# Fitting a nanobody to a SpoIIAA family protein

An isoleucine on a helix of the target, a SpoIIAA family protein from Gammaproteobacteria, sits where the nanobody's CDR1 loop, CDR3 loop and framework meet.

Target sequence: MSEKTLQLPERFDFGYHSEFTEQYQARLADESVTEITLDFSRVGYLDSSALGMMVMFQKKAKSKNVPVKIKGAKDSAKDILQIANFDRLFNIV

Starting nanobody: EVQLVESGGGLVQPGGSLTLSCAASGSIALSLVAAWYRQAPGKKRELVAGIYRSGSINYMDSVKGRFTISRDNAKNSVYLQMNSLRAEDTAVYYCAALRSVGGRLTVYWGQGTLVTVSS

A model of the two together, with the target as the first chain:
């Protein structure tokens, strides 16, 4: 079983919507992918659109029984993910 | 900008109760989440309880059944009722609010109120 990591940009907002969607759909279409990790190590900014996009991603991953993780979240991004209760949806490491 | 001011901390015996209050300078109803965090000496800050704009509530496992979060939008305040307090509950408690303005997300923090549970 293999894990696929999706690197997020410094600014994760609606401007990244098409790229984010293409990248996670490609991974979910790959039958060898059994887990997807969002790498937040570069993220310095995220907005409410990004949270919504992550919820949509998680719903699609759940329907295919693909676990989702977040790694590398820091500073304000980490605070936002925690207070929004995203550890209920993602395994935050 | 929102300012959050906590009050109600203090020294209490094990098994006792305290009510923490968080007064907001702006409408707390506009927050996506209002929450209480705590930080004990030498430990990481941890989410204790959160209340969402929808009215949905979550608690950390160790406080379920003992703590109750509530919100009064008319008074722009968030409360944490703490019952059956234990030594392990000793910490600085922080009020926090997640706001979205024009899509930008910001977490606002209070300065904290100390709760000490000791004989």

Every structure and every effect on binding described here is computed rather than measured. Numbering runs sequentially along each chain and follows no antibody scheme.

That isoleucine is target Ile83, and at the start it touches binder Val33, Ala35, Tyr37, Leu98 and Val107. CDR3 also extends toward target Tyr45 and Ser48. Each binder mutant is made from, and compared with, the best design so far, called the reference.

## CDR3 near target Tyr45 and Ser48

Is Leu105→Tyr a neutral change as far as binding goes?

Result: No, it is predicted to be highly detrimental. Binder Leu105 rests against target Asp47, Ser48, Leu51 and Ile80, whereas the mutant has no reliable placement on the target. The larger ring probably does not fit this partly hydrophobic space.

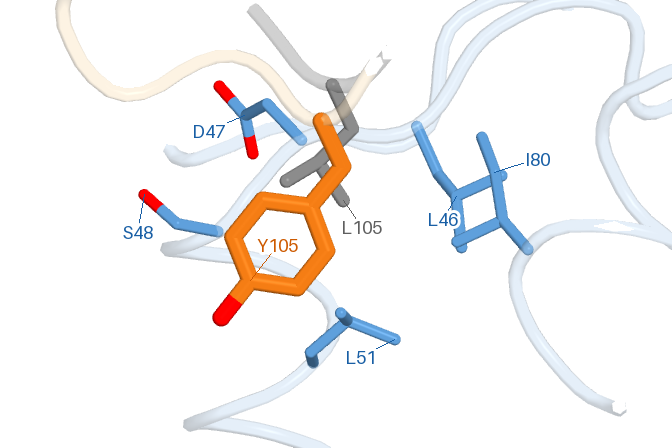
Leu105→Tyr beside target Leu46, Asp47, Ser48, Leu51 and Ile80, with the old side chain gray, the new one orange and target residues blue. Here and below, any dashes link polar atoms that lie close in one sampled model; the text goes by what most predictions agree on, which may be fewer bonds.

Is complex formation favoured or disfavoured by Ser100→Gln?

Result: Favoured in the prediction, and this mutant becomes the reference. Serine only grazes target Ser48. Glutamine lies against target Asp47 and hydrogen-bonds to the backbone and side chain of Ser48, so its longer reach plausibly explains the gain. Nearby, binder Gly103 trades its backbone bond with target Ser48 for one with Tyr45, and binder Arg104 gains hydrogen bonds to target Gly44 and Tyr45.

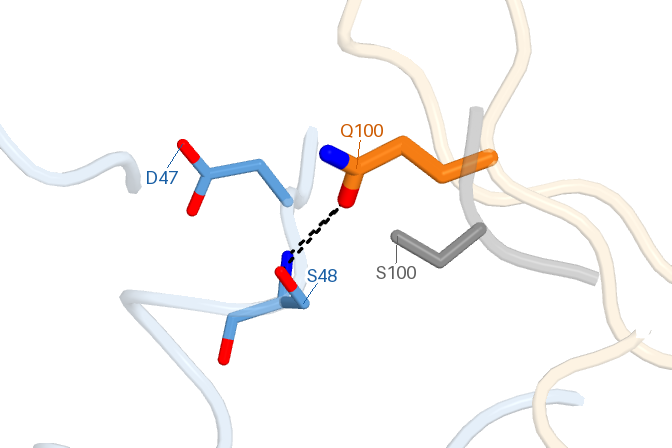
Ser100→Gln with target Asp47 and Ser48.

What does Gly102→Trp do to the strength of the complex?

Result: It weakens the modelled complex. The backbone of binder Gly102 hydrogen-bonds to target Tyr45, while tryptophan makes no lasting contact. Its bulk may alter the turn of CDR3.

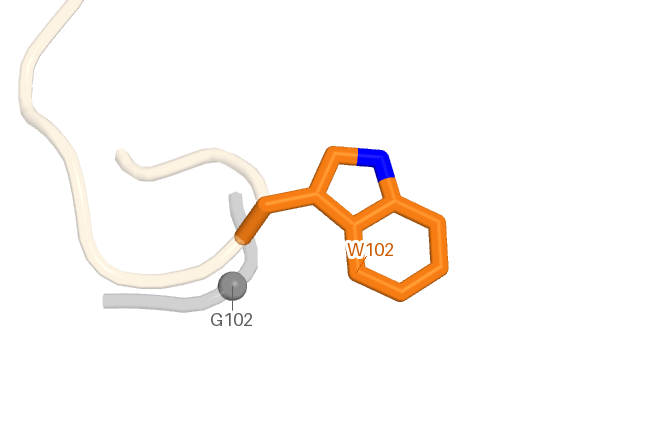
Close-up of Gly102→Trp in the binder.

Is Gly102→Ile neutral for binding?

Result: No, it is computed to be detrimental. The backbone bond to target Tyr45 again disappears, and isoleucine offers nothing in exchange. A hydrophobic side chain seems to find no partner here.

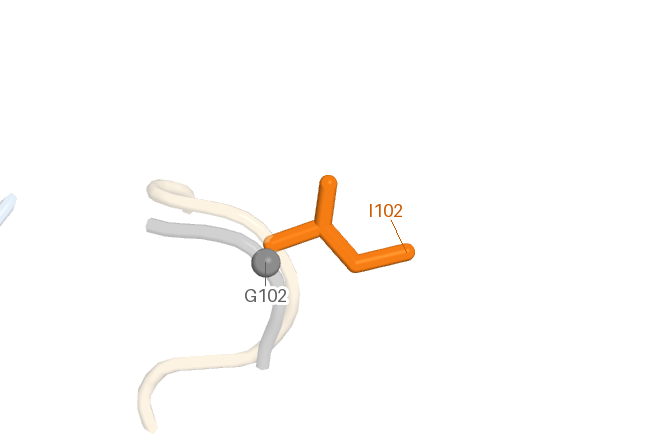
Close-up of Gly102→Ile in the binder.

## CDR1 and CDR2 near target Ala84

Does Tyr52→Trp favour or disfavour complex formation?

Result: It is predicted to favour it, and Trp52 joins Gln100 in the reference. In CDR2, tyrosine hydrogen-bonds to the backbone of target Ala84, whereas tryptophan packs against that residue. Covering a small nonpolar residue with a broad ring may be worth more than a hydrogen bond that water could also supply.

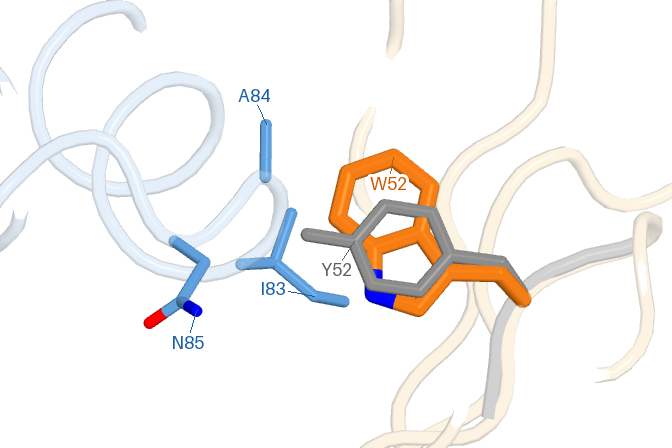
Tyr52→Trp with target Ile83, Ala84 and Asn85.

How does Val33→Phe affect the strength of the complex?

Result: It is expected to weaken it greatly. Val33, in CDR1, touches target Ile83, and with phenylalanine no dependable bound arrangement emerges. Both are hydrophobic, so crowding is the likely cause.

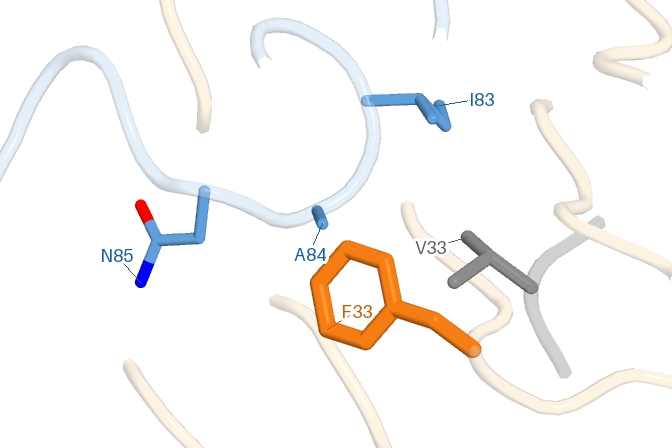
Val33→Phe with target Ile83, Ala84 and Asn85.

Is Asn58→Gln a neutral change?

Result: No, predicted binding suffers. Asn58, in CDR2, lies against target Asn85. Glutamine keeps that contact and adds a hydrogen bond to the same residue, so the contacts do not explain the loss.

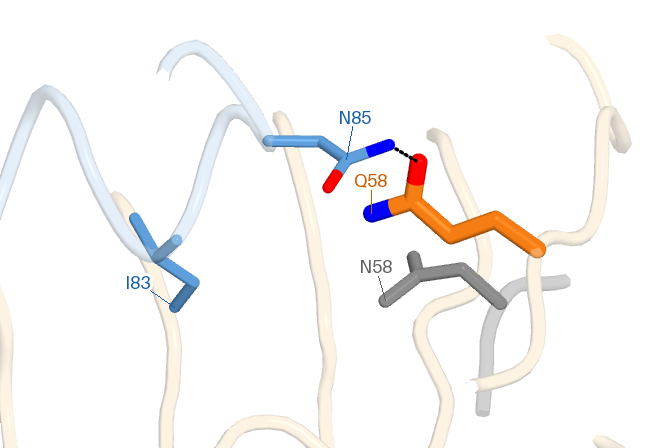
Asn58→Gln with target Ile83 and Asn85.

## CDR3 across the target's helices and loops

Is complex formation favoured or disfavoured by Gln100→Ser?

Result: Disfavoured, by computation. Restoring serine removes the packing on target Asp47 and the hydrogen bonds to Ser48, and binder Gly102 loses its bond to target Tyr45. This supports the idea that serine is too short, and Gln100 stays.

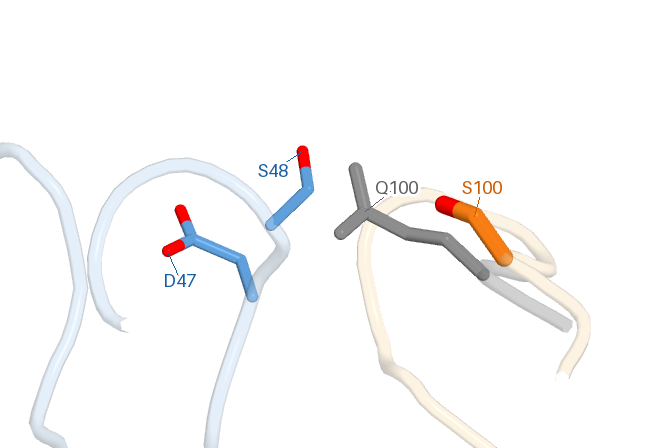
Gln100→Ser with target Asp47 and Ser48.

What does Val107→Tyr do to the strength of the complex?

Result: Predicted strength falls sharply. Binder Val107 sits on the helical face formed by target Asp79, Ile80 and Ile83, but the mutant cannot be placed with confidence. A helix this close probably leaves too little room for a ring.

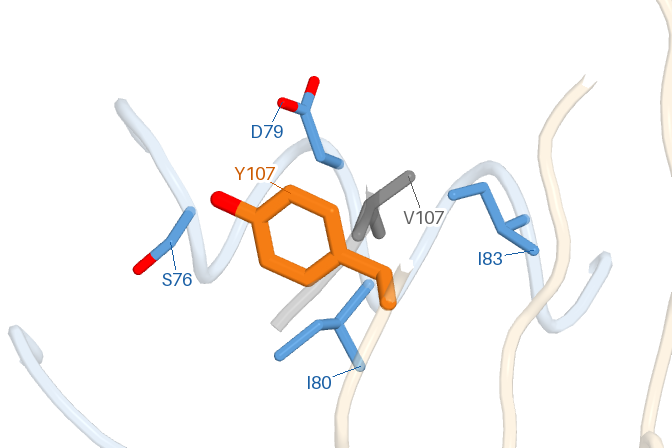
Val107→Tyr with target Ser76, Asp79, Ile80 and Ile83.

Is Leu98→Gly neutral as far as binding goes?

Result: No, it is modelled as very damaging. Binder Leu98 spans target Ile80 and Ile83, and without its side chain the binding mode becomes uncertain. Glycine would leave a gap in the hydrophobic packing and may also loosen CDR3.

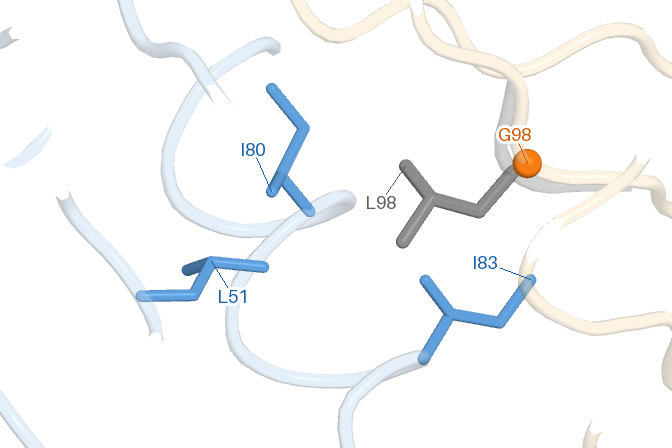
Leu98→Gly laid onto the reference pose, with target Leu51, Ile80 and Ile83.

Does Leu105→Lys favour or disfavour complex formation?

Result: It strongly disfavours it in the prediction. In the reference, Leu105 contacts target Leu46, Asp47, Ser48, Leu51 and Ile80, and its backbone hydrogen-bonds to that of Leu46. Lysine yields no convincing complex, presumably because burying a charge among nonpolar side chains is costly.

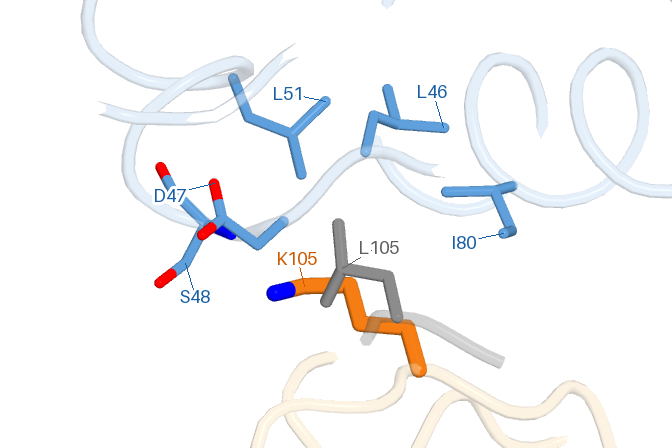
Leu105→Lys with target Leu46, Asp47, Ser48, Leu51 and Ile80.

What does Gly102→Thr do to the strength of the complex?

Result: Nothing notable is predicted, and the reference keeps glycine. Threonine preserves the backbone bond to target Tyr45, although binder Arg104 loses its own. Glycine is evidently not essential, and a small polar residue appears easier to accommodate than isoleucine or tryptophan.

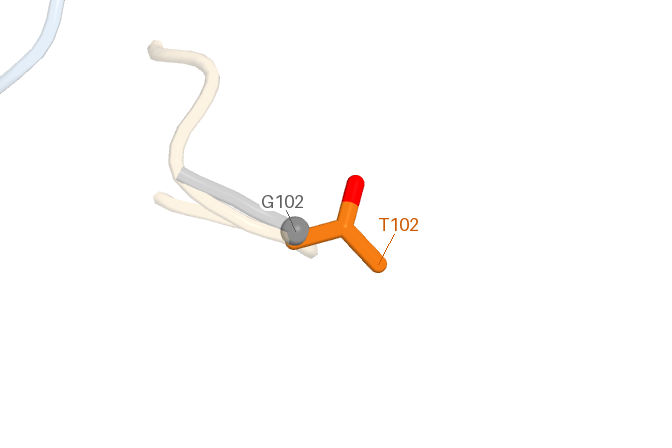
Close-up of Gly102→Thr in the binder.

Is Arg104→Tyr a neutral change for binding?

Result: No, it is predicted to be beneficial, and Tyr104 enters the reference. Arginine leans on target Tyr45 and makes hydrogen bonds with it and with Gly44. Tyrosine packs against target Asp13, Tyr45 and Leu46 and hydrogen-bonds to Asp13. The wider contact of a ring with a polar tip seems to outweigh the lost bonds, which include those from binder Gly102 and Gly103 to target Tyr45.

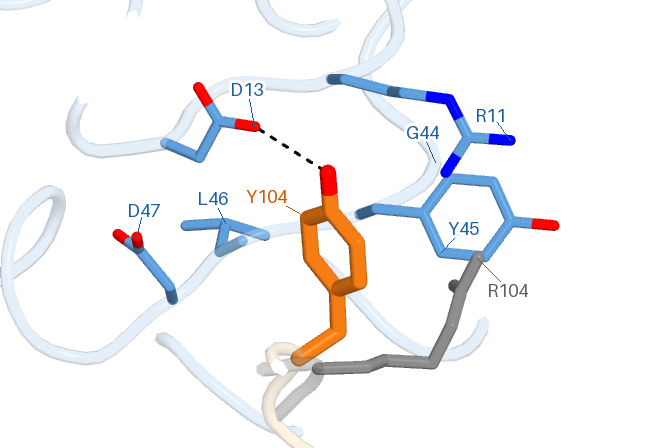
Arg104→Tyr with target Arg11, Asp13, Gly44, Tyr45, Leu46 and Asp47.

Is complex formation favoured or disfavoured by Arg99→Tyr?

Result: Neither; modelled formation is about the same, so Arg99 stays. Neither side chain holds steadily to the target, which may explain the tolerance. A salt bridge appears between binder Arg45 and target Asp79, without evident benefit.

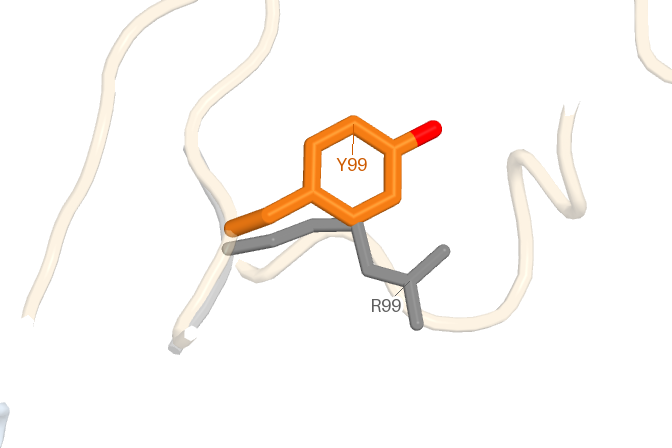
Close-up of Arg99→Tyr in the binder.

## Around target Ile83

How does Val33→Ile affect the strength of the complex?

Result: Computed strength hardly changes, and valine is retained. Isoleucine keeps the contact with target Ile83 and also reaches Ala84. There seems to be room for an extra carbon, but no reward for it.

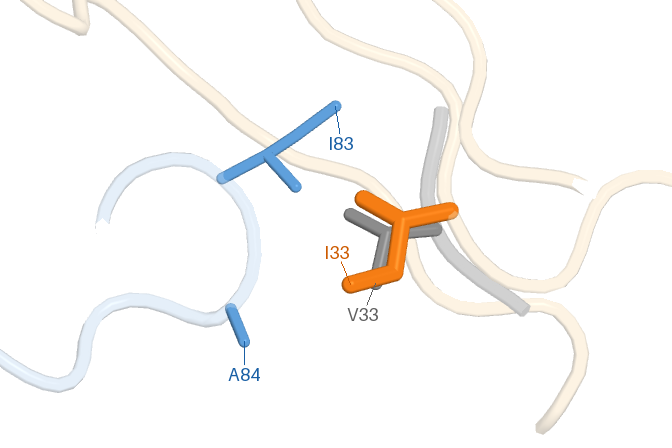
Val33→Ile with target Ile83 and Ala84.

Is Leu98→Tyr neutral for binding?

Result: No, it is expected to be severely detrimental. Tyrosine keeps leucine's contacts with target Ile80 and Ile83, adds Ser76 and Asp79, and hydrogen-bonds to Asp79, but the binder shifts. Binder Leu47 now meets target Ile83, and binder Trp52 reaches target Leu51 and Ile80. Meanwhile, binder Ala35 leaves target Ile83, and binder Tyr37 loses both its packing on target Gln82 and its bond to the Ile83 backbone. The ring appears to make its contacts at the expense of the framework's fit.

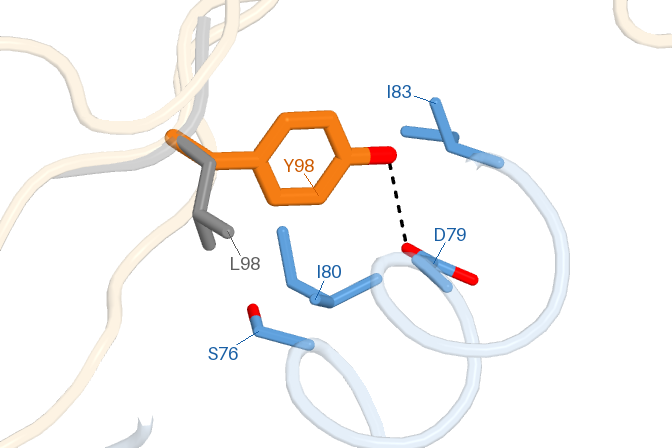
Leu98→Tyr with target Ser76, Asp79, Ile80 and Ile83, the reference binder laid onto the mutant's pose.

Does Leu98→Val favour or disfavour complex formation?

Result: It is predicted to disfavour it heavily. Valine still touches target Ile83 but no longer reaches Ile80, and binder Ala35 loses its contact with target Ile83. A salt bridge from binder Arg45 to target Asp79 does not compensate. Taken with the glycine and tyrosine mutants, this suggests that the position needs leucine's length and shape.

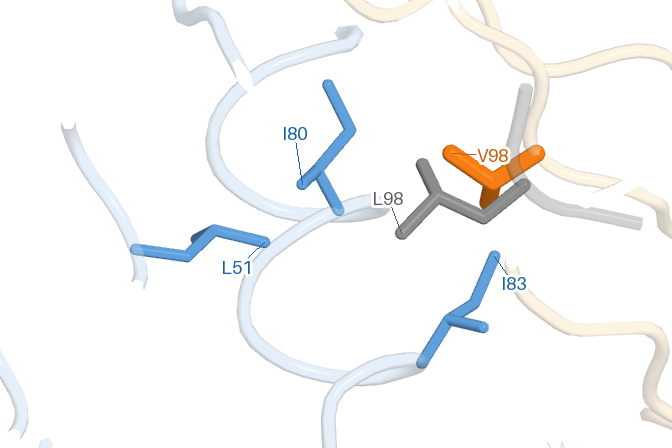
Leu98→Val with target Leu51, Ile80 and Ile83.

What does Val33→Tyr do to the strength of the complex?

Result: It greatly weakens the modelled complex. Valine fits against target Ile83, while tyrosine leaves the binder without a trustworthy pose. As with phenylalanine, a ring probably overfills a space that accepts valine or isoleucine.

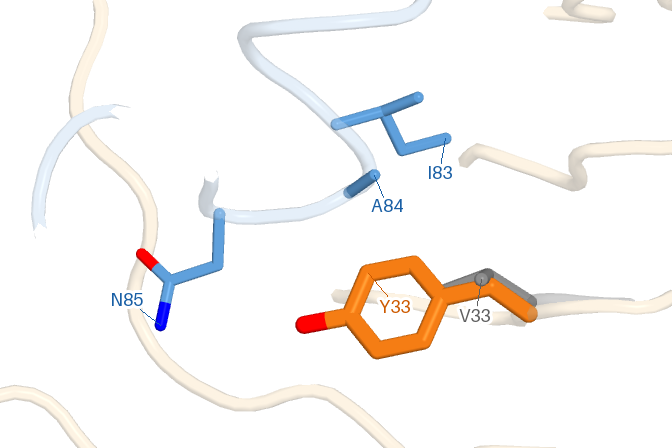
Val33→Tyr with target Ile83, Ala84 and Asn85.

## The whole interface

The best design overall carries Tyr52→Trp/Ser100→Gln/Arg104→Tyr. It is predicted to bind far better than the start, and its interface is modelled with confidence.

Final sequence: EVQLVESGGGLVQPGGSLTLSCAASGSIALSLVAAWYRQAPGKKRELVAGIWRSGSINYMDSVKGRFTISRDNAKNSVYLQMNSLRAEDTAVYYCAALRQVGGYLTVYWGQGTLVTVSS

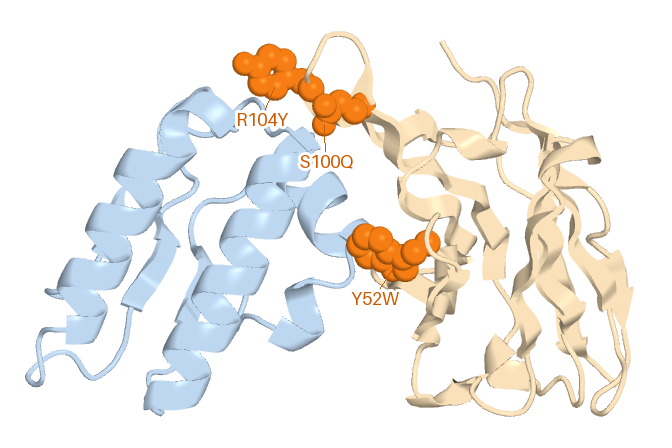
The whole final complex, with the target pale blue, the binder pale orange and the side chains of Tyr52→Trp/Ser100→Gln/Arg104→Tyr as orange spheres.

The predictions favour a closely fitted aliphatic core against target Leu51, Ile80 and Ile83: leucine at binder positions 98 and 105, valine at 107, and valine or isoleucine at 33. Binder Ala35 and Tyr37 complete the surroundings of target Ile83, though no mutant tests them.

Around that core, the predictions favour larger side chains that reach a partner. Binder Trp52 covers target Ala84, binder Gln100 hydrogen-bonds to target Ser48, and binder Tyr104 combines packing with a hydrogen bond to target Asp13. Asparagine is preferred to glutamine at binder position 58, and glycine or threonine suits 102.

On the same evidence, a binder should avoid aromatic rings at 33, 98, 105 and 107, shorter side chains at 98, lysine at 105 and bulky hydrophobic residues at 102. An added hydrogen bond or salt bridge does not by itself improve predicted binding, especially when the packing around target Ile83 is disturbed.